An antibody Fv against a putative zinc ribbon protein

Our target is a putative zinc ribbon domain-containing protein from Bacteroidota, or possibly one domain of it: MENKIICQSCGMPLDTEAVKGTEKNGLKSNEYCKYCYEDGTFKNPKMNLEDMENNVKNQMKKLELHEYAIQKAVNILPALKRWKSN

Our starting binder is an antibody Fv: VH: EVQLVESGAEVKKPGASVKVSCKASGYSFTTHLMHWVRQAPGQRLEWMGWILPYYDKTKYSQKFQDRVTITRDTSASTAYMELSSLRSEDTAIYYCARDNILRDFAGGGDSVPKEFYWGQGTLVTVSS VL: QSALTQPASVSGSPGQSITISCTGTSSNIGRNDDVSWFQQHPGKAPKLMLYDVSKRPSGVSSRFSGSKSGNTASLTISGLQAEDEADYYCSSEAGSYVEVFGGGTKLTVL

Binder residues carry the label HC or LC, for heavy or light chain, and are numbered sequentially along each chain. Residues without a chain label belong to the target.

The site has a helical stretch bearing N55, Q59, M60, K62 and L63, followed by E64 and L65 in a loop. These face mainly HC CDR2, HC CDR3 and LC CDR3. Other target loops present M12, P13, D15, K34, Y35 and N44 to HC CDR1 and CDR3. All structures and changes in binding here are computed, and none has been confirmed by measurement. We compare each variant with the parent, meaning the best design so far.

We begin with HC S28T, in CDR1, which likely leaves binding on par with the parent. The serine hydrogen-bonds to the target's D15, whereas threonine only packs against it, and HC L33 picks up contact with L63. That hydrogen bond seems replaceable, and we keep the parent.

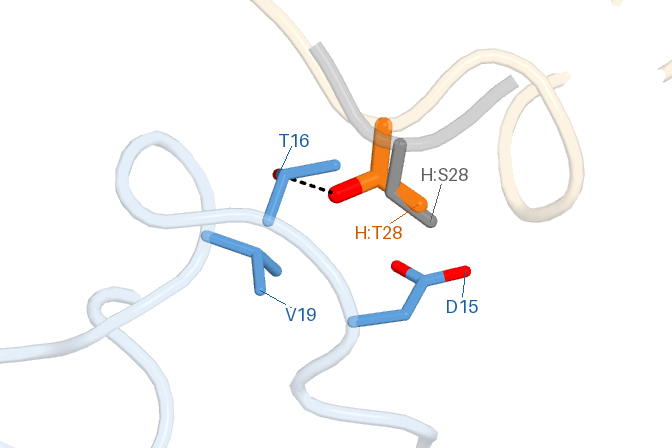
HC S28T beside the target's D15, T16 and V19, with the old side chain in gray, the new one in orange and target residues in blue. Each close-up shows one of several predicted models, with close polar atoms joined by dashes; the text counts only contacts that most of the models share.

The LC S96E variant, in CDR3, is predicted to bind less strongly than the parent. Serine hydrogen-bonds to both E64 and the backbone of K62. Glutamate loses those bonds and puts a negative charge beside E64, so repulsion is a plausible cost. HC K59 also stops packing on E64, and although HC N100 now touches Y35, the serine stays.

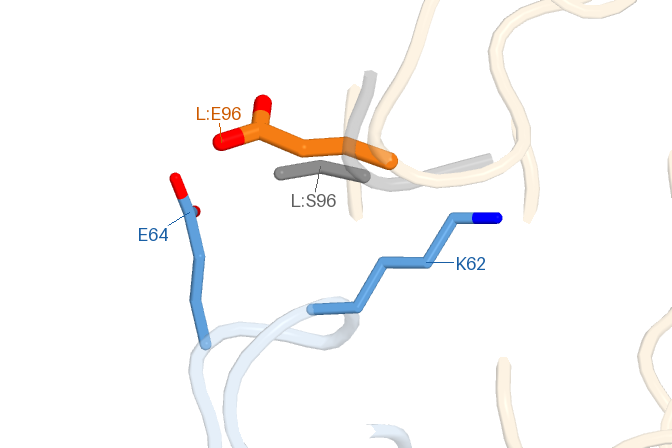
LC S96E with the target's K62 and E64.

Carrying LC S96N, the binder is expected to bind like the parent. Asparagine gives up the bond to the K62 backbone, but packs on K62 and E64 and still hydrogen-bonds to E64. HC A106 also gains contact with C36. A modest, neutral side chain that can bond to E64 appears sufficient, though it gives us no reason to switch.

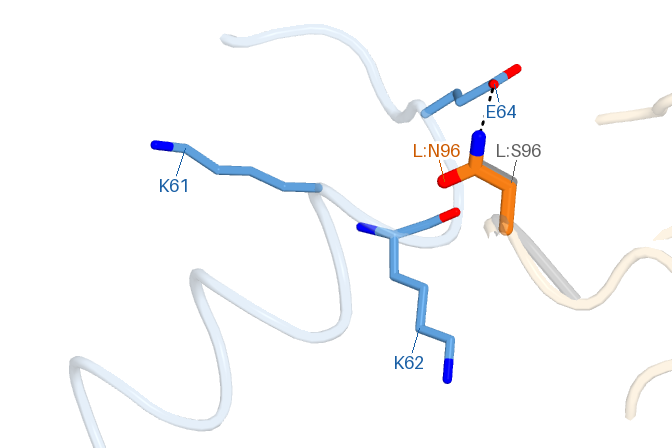
LC S96N with the target's K61, K62 and E64.

Next we evaluate HC R103G, in CDR3, and this binder is modelled to bind as strongly as the parent. Arginine packs on Y35, which glycine hardly reaches, and HC H32 loses its hydrogen bond to that tyrosine. Meanwhile HC T31 meets M12, and HC L33 and HC L52 meet L63. The gains may offset the losses, and the parent stands.

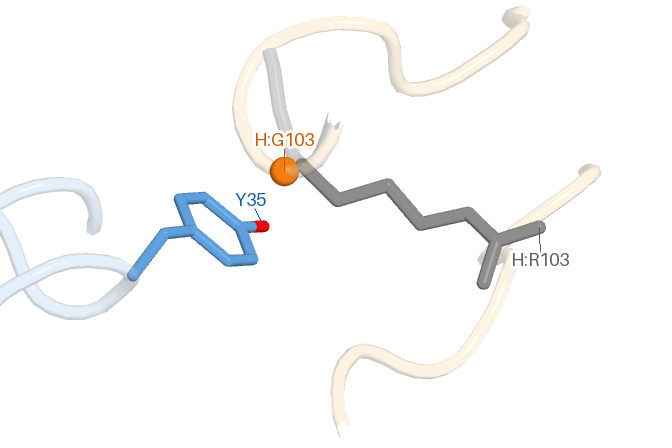
HC R103G with the target's Y35.

Modelling suggests that with LC S96W the binder loses affinity. Tryptophan lies against K62 and E64 but makes neither of serine's hydrogen bonds, and HC K59 again loses its packing on E64. We keep serine. Across these substitutions, the likely lesson is that LC 96 needs to hydrogen-bond to E64 without crowding it.

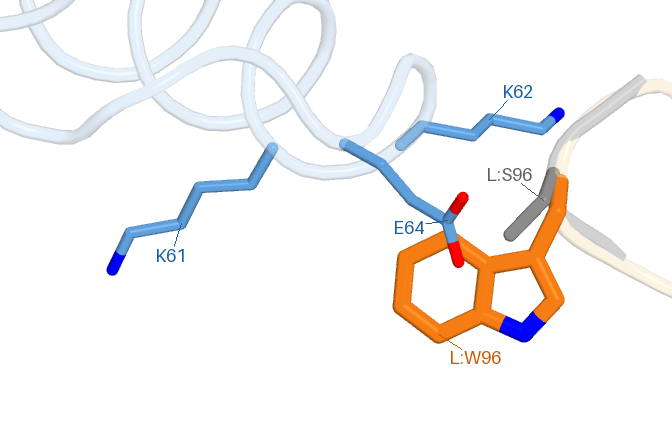
LC S96W with the target's K61, K62 and E64.

With HC S111N, in CDR3, predicted binding is level with the parent. Serine only grazes K43, while the asparagine forms hydrogen bonds with it that involve backbone atoms. New bonds on a model need not bring a net gain, perhaps because these groups bond equally well to water. The mutation is not kept.

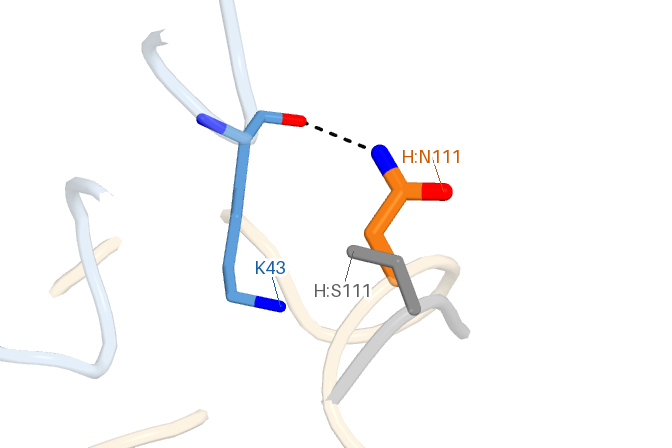
HC S111N with the target's K43.

The HC H32D variant, in CDR1, is predicted to bind more strongly than the parent. Histidine hydrogen-bonds to Y35, and the shorter aspartate scarcely contacts it. HC T31 gains packing on M12, and HC L33 and HC L52 on L63, while HC Y55 loses A69. It is tempting to credit the new packing, but the same gains came with HC R103G and brought no predicted benefit, so contacts alone do not explain this result. HC H32D is carried forward in the new parent.

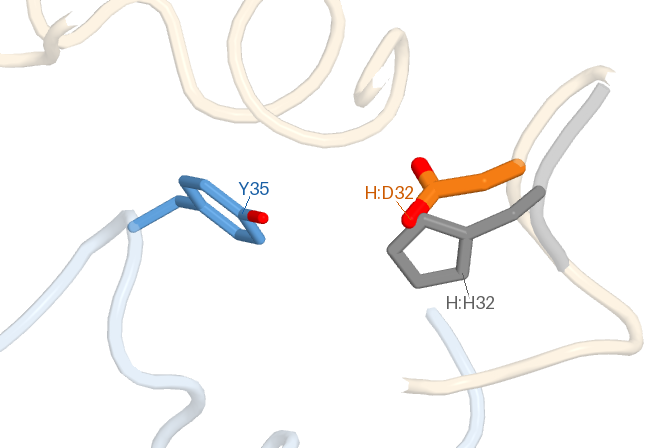
HC H32D with the target's Y35.

Carrying HC S111N on this new background, the binder is again expected to match its parent. This time it is serine that has a backbone hydrogen bond to K43, and asparagine that has no lasting target contact. The contact pattern reverses while the outcome holds, which suggests that this bond matters little. Serine remains.

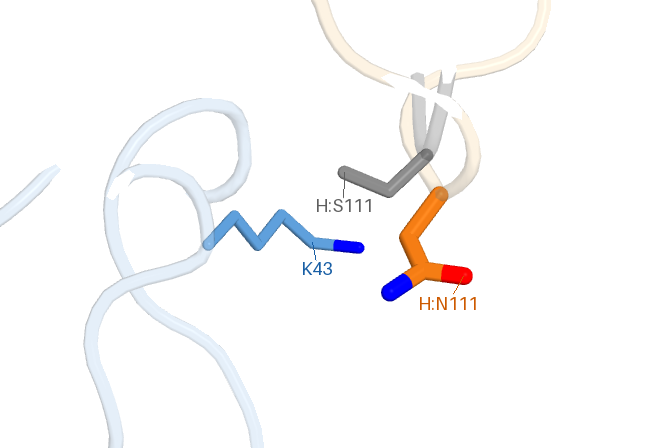
HC S111N on the HC H32D background, with the target's K43.

We evaluate HC T31I, in CDR1, and its computed binding is as strong as the parent's. Threonine packs on M12 and P13. Isoleucine keeps only M12, while HC Y55 regains A69. A more hydrophobic side chain seems to find nothing extra to bury here, so we stay with threonine.

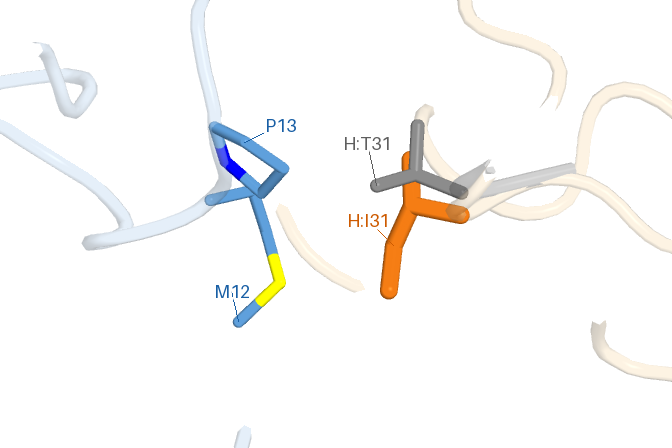
HC T31I with the target's M12 and P13.

Modelling suggests that the binder retains its affinity with HC D104N, in CDR3. Both residues pack on Q59 and hydrogen-bond to N55 through their own backbone. A backbone bond can survive a change of side chain, and the negative charge appears dispensable. The parent is unchanged.

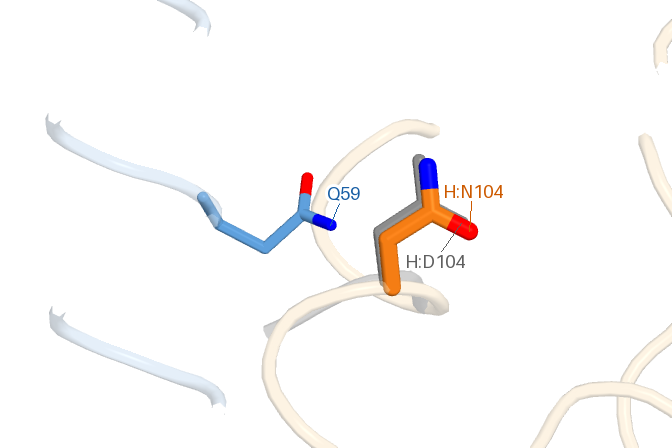
HC D104N with the target's Q59.

HC L102F, in CDR3, likely binds on par with the parent. Leucine packs on M12 and Y35, and phenylalanine keeps these and extends to C10. Elsewhere, HC Y55 gains A69 and HC S28 loses contact with V19. There is apparently room for a ring, but this one brings no net advantage and is not adopted.

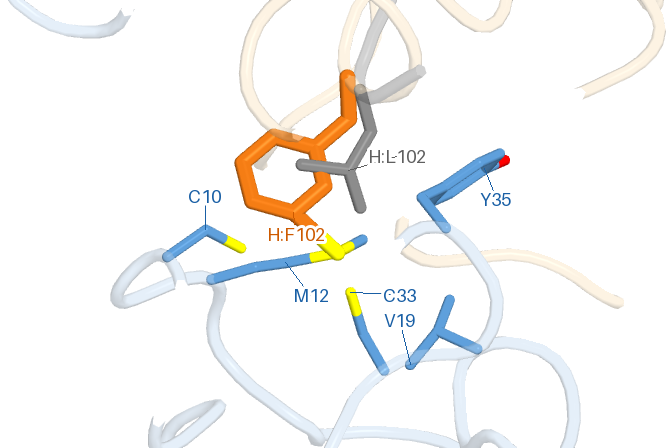
HC L102F with the target's C10, M12, V19, C33 and Y35.

The HC S111T variant is predicted to bind about as strongly as the parent. The backbone hydrogen bond to K43 disappears, and the branched threonine only brushes that lysine. This again looks like a loosely held edge of the interface, and we leave it as it is.

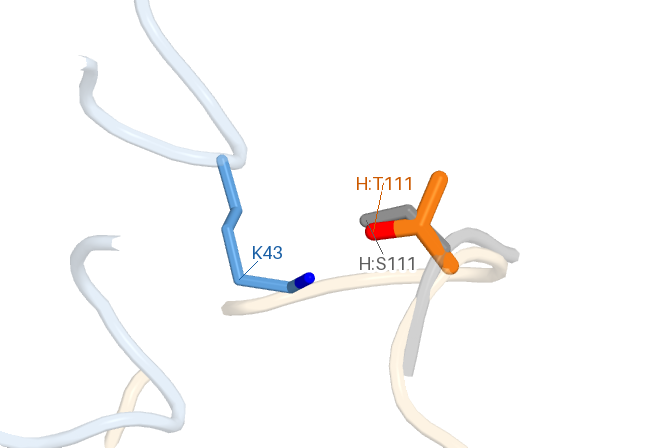
HC S111T with the target's K43.

Carrying HC S111P, the binder should bind like the parent, according to the model. Proline restricts the backbone and has no amide hydrogen to donate. The K43 bond gives way to a glancing contact, and HC Y55 reaches A69. The loop seems to tolerate even this constraint, but we do not keep it.

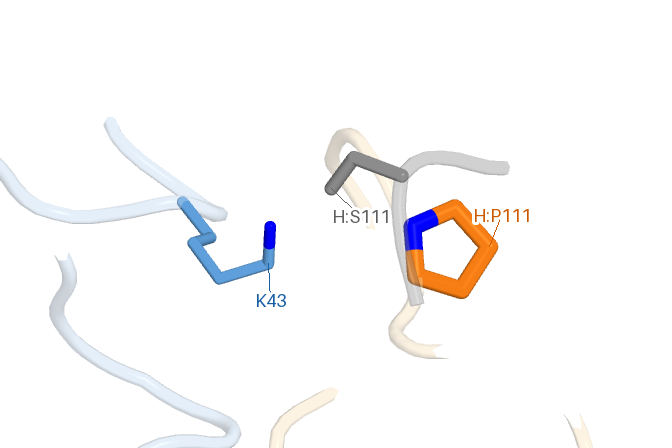
HC S111P with the target's K43.

We evaluate HC S111D, and predicted binding again equals the parent's. An acid near a lysine could form a salt bridge, yet aspartate makes only marginal contact with K43 and loses serine's backbone bond. HC Y55 once more touches A69. Opposite charges probably need to be held together to help, and serine stays.

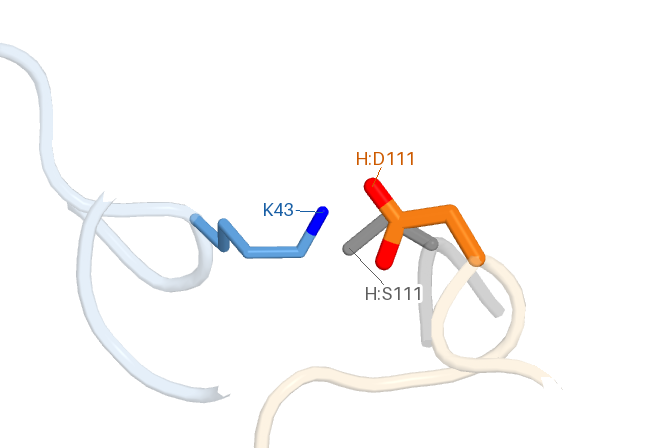
HC S111D with the target's K43.

Modelling suggests that affinity is retained with HC R98S, at the base of CDR3. In the parent, arginine hydrogen-bonds to Y35, whereas serine makes no persistent contact with the target. HC N100 takes up a hydrogen bond to Y35, and HC E115 forms a salt bridge with K34. These neighbors may compensate, and we carry on with arginine.

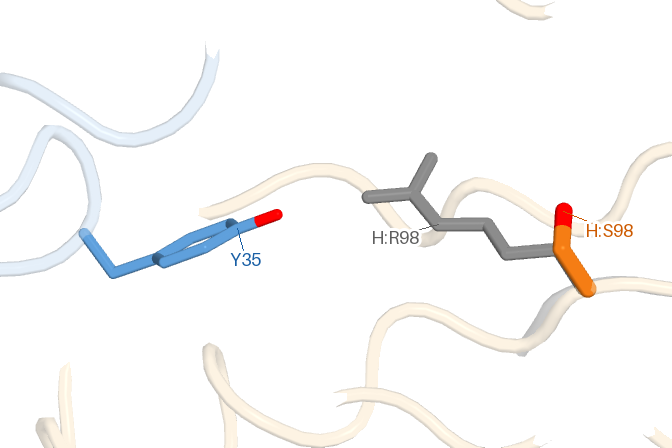
HC R98S with the target's Y35.

HC T30N, in CDR1, likely leaves binding where the parent has it. Threonine hydrogen-bonds to D15, and so does asparagine. A hydroxyl and an amide can each donate to a carboxylate, which would explain the even trade. Threonine is retained.

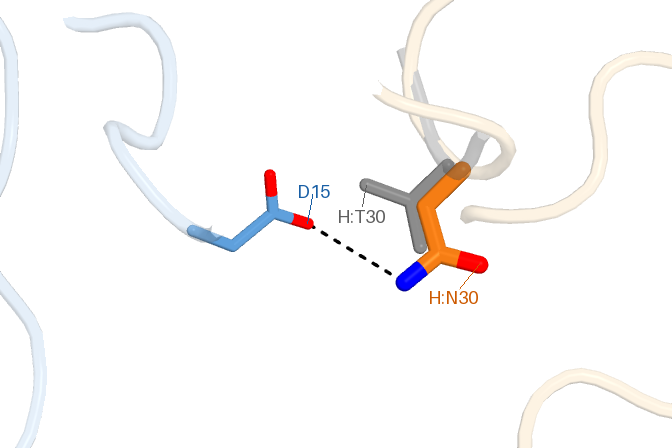
HC T30N with the target's D15.

The HC L102H variant is predicted to bind more strongly than the parent. Histidine keeps leucine's packing on M12 and Y35 and adds V19 and C33. Phenylalanine also offered a ring, but reached C10 instead, with no predicted gain. We can infer that the smaller, more polar imidazole fits this spot better, although no hydrogen bond appears that would account for it. This mutation is carried forward.

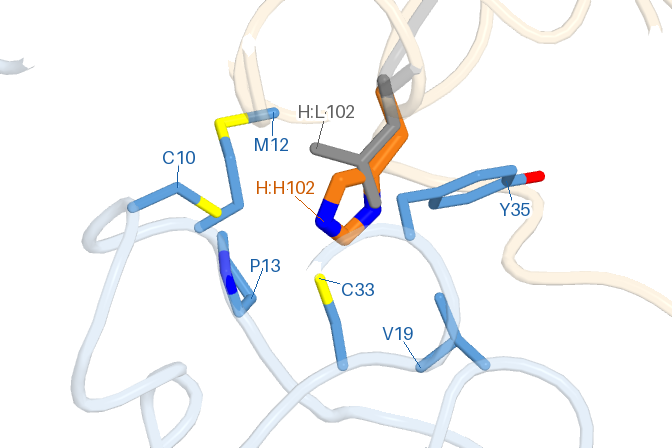
HC L102H with the target's C10, M12, P13, V19, C33 and Y35.

The best design overall combines HC H32D and HC L102H. It is predicted to bind far better than the starting antibody, with a confidently modelled interface.

Here is its sequence: VH: EVQLVESGAEVKKPGASVKVSCKASGYSFTTDLMHWVRQAPGQRLEWMGWILPYYDKTKYSQKFQDRVTITRDTSASTAYMELSSLRSEDTAIYYCARDNIHRDFAGGGDSVPKEFYWGQGTLVTVSS VL: QSALTQPASVSGSPGQSITISCTGTSSNIGRNDDVSWFQQHPGKAPKLMLYDVSKRPSGVSSRFSGSKSGNTASLTISGLQAEDEADYYCSSEAGSYVEVFGGGTKLTVL

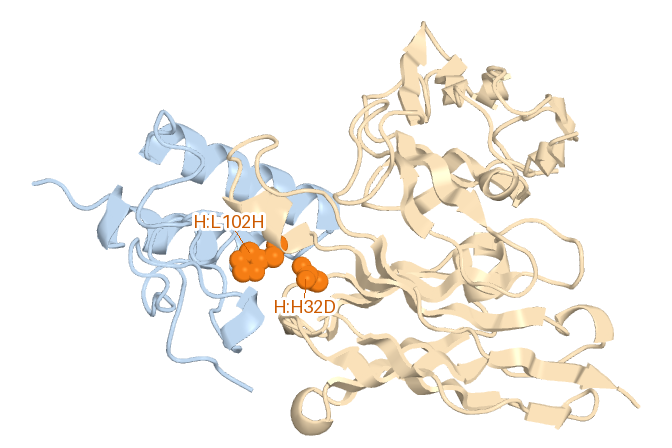
The whole final complex, with the target in pale blue, the binder in pale orange and the side chains changed by HC H32D and HC L102H as orange spheres.

So what does this target want from a binder? The predictions favor hydrophobic and aromatic cover for its nonpolar surface. HC F105 lies across M12, V56, Q59, M60 and L63. HC L33, HC W50, HC L52, HC I101 and LC Y97 also gather around L63, and HC Y55 covers M60 and L65. These binder residues were never mutated, so their importance is read from the models alone. The same goes for the salt bridges from HC K59 to E64, and from LC D34 and LC E93 to K62.

Around Y35, the predictions favor histidine at HC 102, packed among M12, V19, C33 and Y35, and aspartate over histidine at HC 32, for reasons that remain unclear. At LC 96 they favor a small, neutral hydrogen-bond partner for E64, either serine or asparagine, and argue against an acid or a bulky ring. The backbone of HC CDR3 bonds to N55 and N44, and HC 30 serves D15 equally well as threonine or asparagine.

The mutations tried at HC 28, 31, 98, 103, 104 and 111 make little predicted difference. HC 111 is especially indifferent, so the predictions give no reason to pursue K43 from there, or to assume that an extra hydrogen bond means tighter binding.